Client: The target is chicken S100-A11: MSKVSPTETERCIESLLAVFQRYAGREGDNLKLSKKEFRTFMNTELASFTKNQKDPAVVDRMMKRLDINSDGQLDFQEFLNLIGGIAVACHDALLVQPPHP

The starting nanobody, numbered sequentially along its chain, is: DVQLVESGGGLVQPGGSLRLSCAASGFTIEDNNMGWFRQAPGKEREFIGAIYRPFGFLYYADSEQGRFTISRDNSKNTLYLQMNSLRPEDTAVYYCAKLLTARERRGRRNYADYWGQGTLVTVSS

Modelled complex:
Amino acid sequence: MSKVSPTETERCIESLLAVFQRYAGREGDNLKLSKKEFRTFMNTELASFTKNQKDPAVVDRMMKRLDINSDGQLDFQEFLNLIGGIAVACHDALLVQPPHP
Amino acid sequence: DVQLVESGGGLVQPGGSLRLSCAASGFTIEDNNMGWFRQAPGKEREFIGAIYRPFGFLYYADSEQGRFTISRDNSKNTLYLQMNSLRPEDTAVYYCAKLLTARERRGRRNYADYWGQGTLVTVSS
């Protein structure tokens, strides 16, 4: 199998999966993030974003909002919903700031 | 009818603090992007920061340098701006706004569809 030239988008997808897999399963189930694993992910991989929220309950609130089936864990689709929400918020935020040369 | 009403402005000495409020009616602030702006005399309106749906993510302009904190109370449908370590350069009329999403703004002329009337903050030594 050749990996000579994955596109930039393919690399982004691979990286998201790799990051999820790196944190999932430290507590048994490698297909899901526990609340503890999710907290570690937020405070490590999104540390600046998490601190900039200036809200010590942000991780707990995100976990509750993302955990659609209320099983106390996040699957990969729920994890991607978080990533998508951050990306959409960033995109909306660009529209308020003038595109100054 | 959508309405935004700012309050909490006033005169404060340098180094002081103020907490501004923005009471919203006619829509739910939790479901919308909300922002704070200010306009100093003779200057254009300046973005301070905003809180974004769906998760309540916060973004602050670099110029505020960590002195301001945005929060909200969804049960009171009220947005807040906590301002600390105030300087004379912070003197301005402060506005809250209901911001457009990128999808809503497509082809439109501005950043927001509703603005409050503003509340004056004066920082004077």

Where do they meet?

Consultant: At a mostly helical site. The binder's CDR2 covers target Phe49, Met62, Ile86 and Ala89, while CDR3 reaches His91, Asp92, Leu95 and Val96. All structures here, and all verdicts on whether binding rises, falls or holds, are computed rather than measured.

Client: What does P54W do to the binder?

Consultant: It is computed to be unfavorable. Pro54 in CDR2 makes a backbone hydrogen bond to target Arg65. With tryptophan, no reliable complex emerges, perhaps because the ring is too bulky.

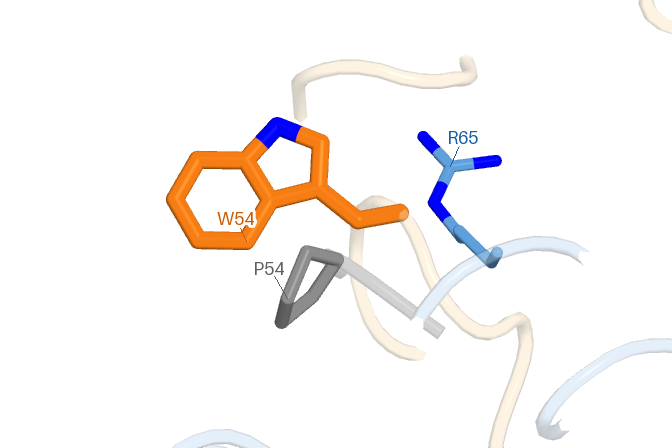
P54W beside target Arg65, with the old side chain gray, the new one orange and target residues blue. Each close-up shows one of several predicted models, with close polar atoms joined by dashes; the discussion ignores those that don't recur across predictions.

Client: And P54A, F57I and A102S together?

Consultant: They rank about level, so the baseline stays. Ala54 touches target Gly85 instead of Arg65. Ile57 keeps phenylalanine's contacts with target Phe49, Ile86 and Ala89 but loses Gln53, Met62 and Gly85. In CDR3, Ser102 trades packing for hydrogen bonds to target His91 and Asp92. Gains and losses may cancel.

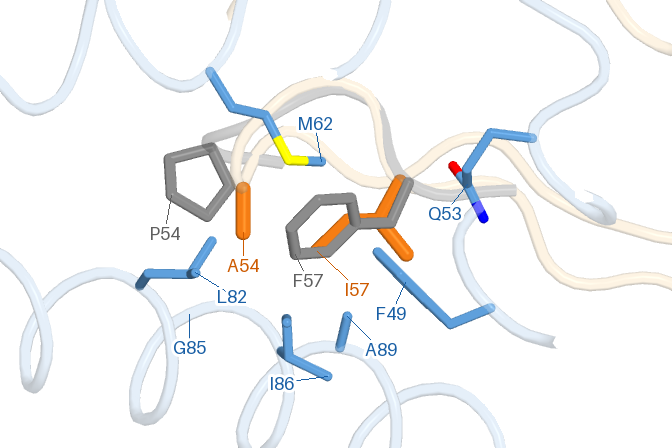
F57I and P54A near target Phe49, Gly85, Ile86 and Ala89.

Client: What about P54R with Y111V?

Consultant: The result is a poorer predicted binder. Tyr111 in CDR3 normally lies against target Leu95 and Val96, and Pro54 against Arg65. The mutant cannot be placed with confidence, so neither mutation can be singled out.

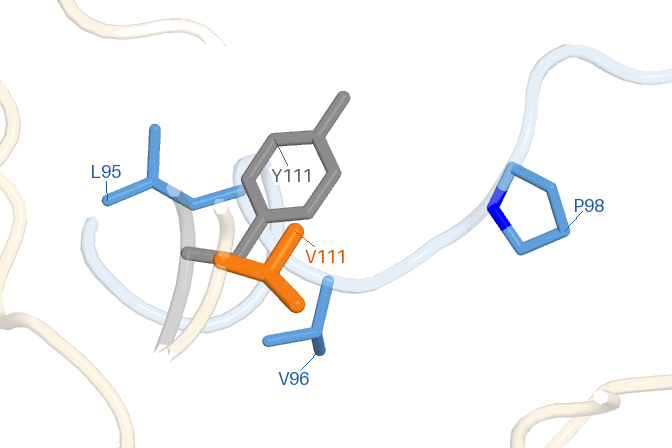
Y111V near target Leu95, Val96 and Pro98.

Client: How does F57S fare?

Consultant: It is predicted to be harmless, though it is not kept. Of the ring's broad contacts, serine retains only target Phe49. A new salt bridge from binder Asp31 to target Arg65 may compensate.

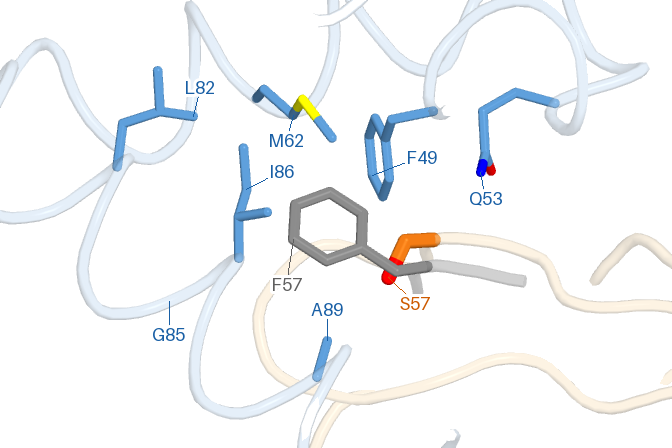
F57S among target Phe49, Met62, Ile86 and Ala89.

Client: And P54S, L58K and Y59W, all in CDR2?

Consultant: This step is computed to be neutral, leaving the baseline in place. Ser54 hydrogen-bonds to the target's Gly85 backbone, and Lys58 adds a bond to target Gln53. Trp59 extends beyond target Ala93 to Phe49, Ala89 and Cys90. Binder Glu30 loses its salt bridge to target Arg65, however, possibly offsetting those gains.

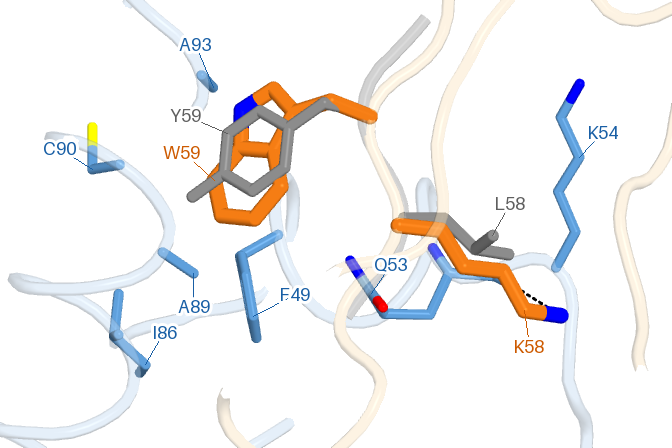
Y59W and L58K near target Phe49, Gln53, Cys90 and Ala93.

Client: What comes of Y52F, F57I and R105V?

Consultant: They rank higher and become the baseline. Phe52 in CDR2 sits against target Ala89, Asp92 and Ala93, as tyrosine does. Ile57 narrows its footprint to target Phe49, Ile86 and Ala89. Val105 in CDR3 still touches target Leu95, without arginine's hydrogen bond. Elsewhere, binder Tyr59 gains a hydrogen bond to target Gln97. Less polar side chains at 52 and 105 may suit these largely nonpolar surfaces, but no single mutation can take the credit.

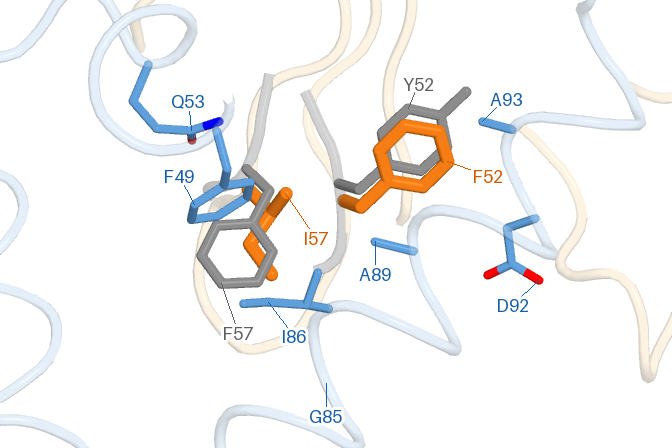
F57I and Y52F near target Phe49, Ile86, Ala89, Asp92 and Ala93.

Client: From there, what about L58S and A102N?

Consultant: The ranking is essentially unchanged, and neither is carried forward. Ser58 keeps the backbone bond to target Gln53 but loses leucine's packing. Ala102 in this baseline offers only a backbone bond to target Asp92; asparagine adds hydrogen bonds to His91 and Asp92 and touches Leu95, with no net benefit in this pairing.

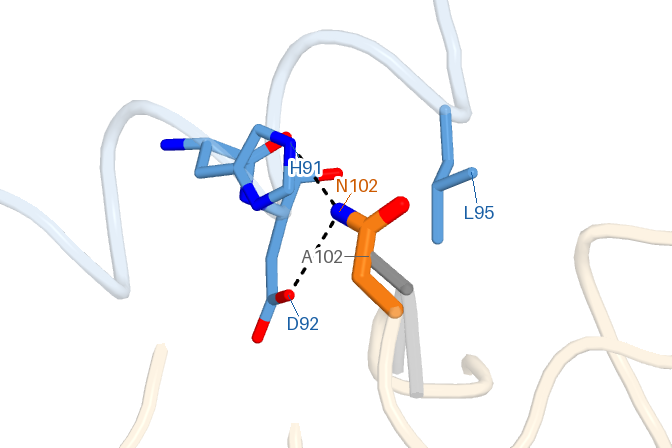
A102N beside target His91, Asp92 and Leu95.

Client: And E30Y in CDR1?

Consultant: That design is less likely to bind, by the model. Glu30 pairs with the positive charge of target Arg65, which tyrosine only grazes. Losing that charge is a plausible cause, although the bridge also disappears in earlier neutral steps that retain Glu30.

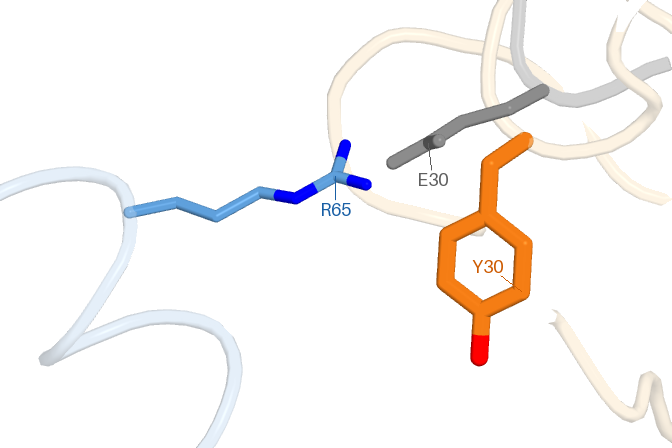
E30Y beside target Arg65.

Client: What does P54Q do?

Consultant: It is predicted to be helpful and joins the baseline. Proline's backbone bond to target Arg65 gives way to packing against Gly85 and Val88. Glutamine may be long enough to fill the space over the glycine without tryptophan's bulk. Binder Phe55 also picks up target Met62, and binder Thr101 meets target Asp92.

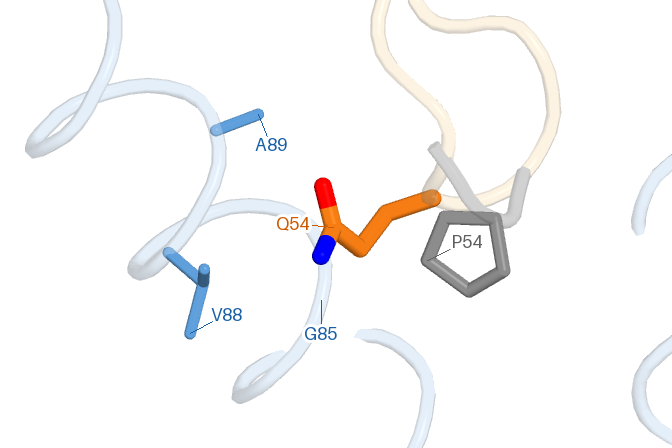
P54Q near target Gly85, Val88 and Ala89.

Client: How about Q54A with I57L?

Consultant: The pair ranks lower. Ala54 keeps target Gly85 but no longer reaches Val88, while Leu57 adds target Met62 to isoleucine's contacts. The binder's Glu30 salt bridge also goes. Shortening residue 54 may matter, but its effect is not isolated.

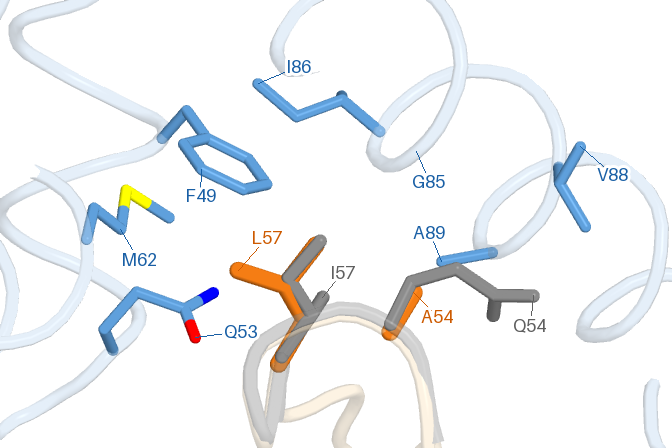
I57L and Q54A near target Phe49, Met62, Gly85 and Val88.

Client: And L58R with A102T?

Consultant: Together they give a better predicted binder, which becomes the baseline. Arg58 preserves leucine's contacts with target Gln53 and adds a salt bridge to Asp55, despite approaching the target's positive Arg61. Thr102 keeps alanine's backbone bond, adds hydrogen bonds to target His91 and Asp92, and rests against His91 and Leu95. Serine and asparagine make similar bonds in neutral steps, so the salt bridge or threonine's shape may make the difference.

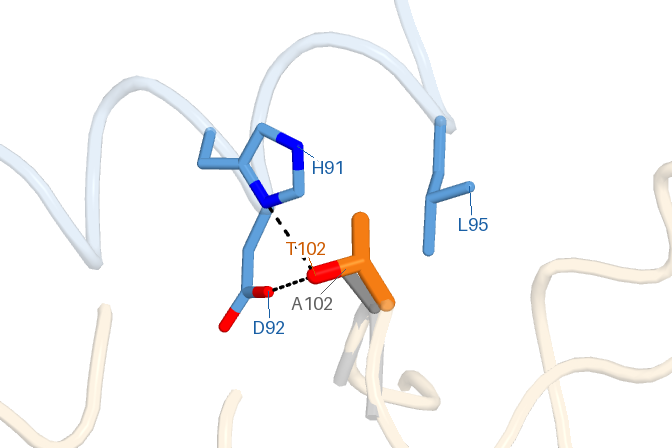
A102T beside target His91, Asp92 and Leu95.

Client: What about R53D, I57S and V105L?

Consultant: They are computed to be strongly unfavorable, with no dependable pose. In the baseline, Arg53 skims target Arg65, Ile57 covers the hydrophobic patch around target Phe49, and Val105 touches target Leu95. Serine at 57 is tolerated in the starting design, so the charge reversal or the combination may be responsible; the contacts cannot settle it.

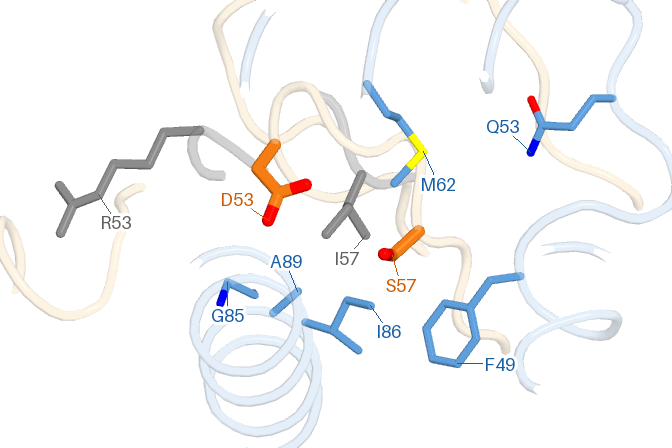
I57S and R53D with target Phe49, Ile86 and Ala89.

Client: And T101H with Y111L, in CDR3?

Consultant: This step is predicted to be harmful. Thr101 fits against target Asp92, whereas histidine only brushes Asp92 and Leu95. Leu111 holds target Leu95 but gives up Val96. Looser packing at either position could explain the drop.

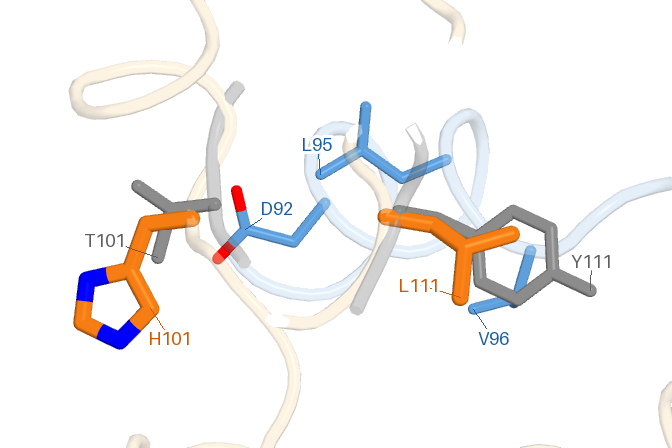
Y111L and T101H near target Asp92, Leu95 and Val96.

Client: What does Y111M do alone?

Consultant: It ranks about the same, so Tyr111 stays. Methionine keeps target Val96 and lets go of Leu95. This hints that an aromatic ring is dispensable here and that Val96 may be the more useful contact.

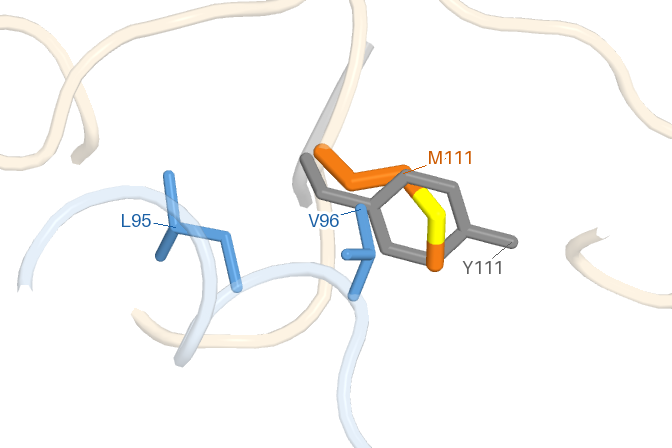
Y111M beside target Leu95 and Val96.

Client: Which design is best overall?

Consultant: The one carrying Y52F, P54Q, F57I, L58R, A102T and R105V. It ranks far higher than the start, with moderate confidence in its predicted interface.

Its sequence is: DVQLVESGGGLVQPGGSLRLSCAASGFTIEDNNMGWFRQAPGKEREFIGAIFRQFGIRYYADSEQGRFTISRDNSKNTLYLQMNSLRPEDTAVYYCAKLLTTREVRGRRNYADYWGQGTLVTVSS

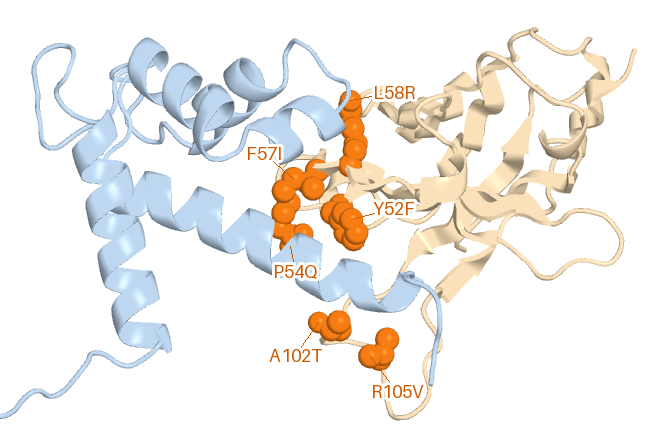
The final complex, with the target pale blue, the binder pale orange and the mutated side chains as orange spheres.

Client: So what does this target want from a binder?

Consultant: The predictions favor a nonpolar CDR2 core: Phe52 over target Ala89 and Ala93, Phe55 against Met62 and Leu66, and Ile57 against Phe49 and Ile86. Glutamine at binder position 54, reaching target Gly85 and Val88, is the only gain shown by a lone mutation.

Around that core they favor complementary charges, with binder Glu30, Arg58 and Glu64 facing target Arg65, Asp55 and Lys54, respectively. In CDR3, they favor compact threonines at 101 and 102 by target Asp92, and hydrophobic side chains at 105 and 111 over target Leu95 and Val96.

They argue against tryptophan at binder position 54 and tyrosine at 30. Arg54, Asp53, His101 and valine or leucine at 111 are also suspect in the binder, though they appear only in combinations. Extra contacts alone do not ensure better predicted binding.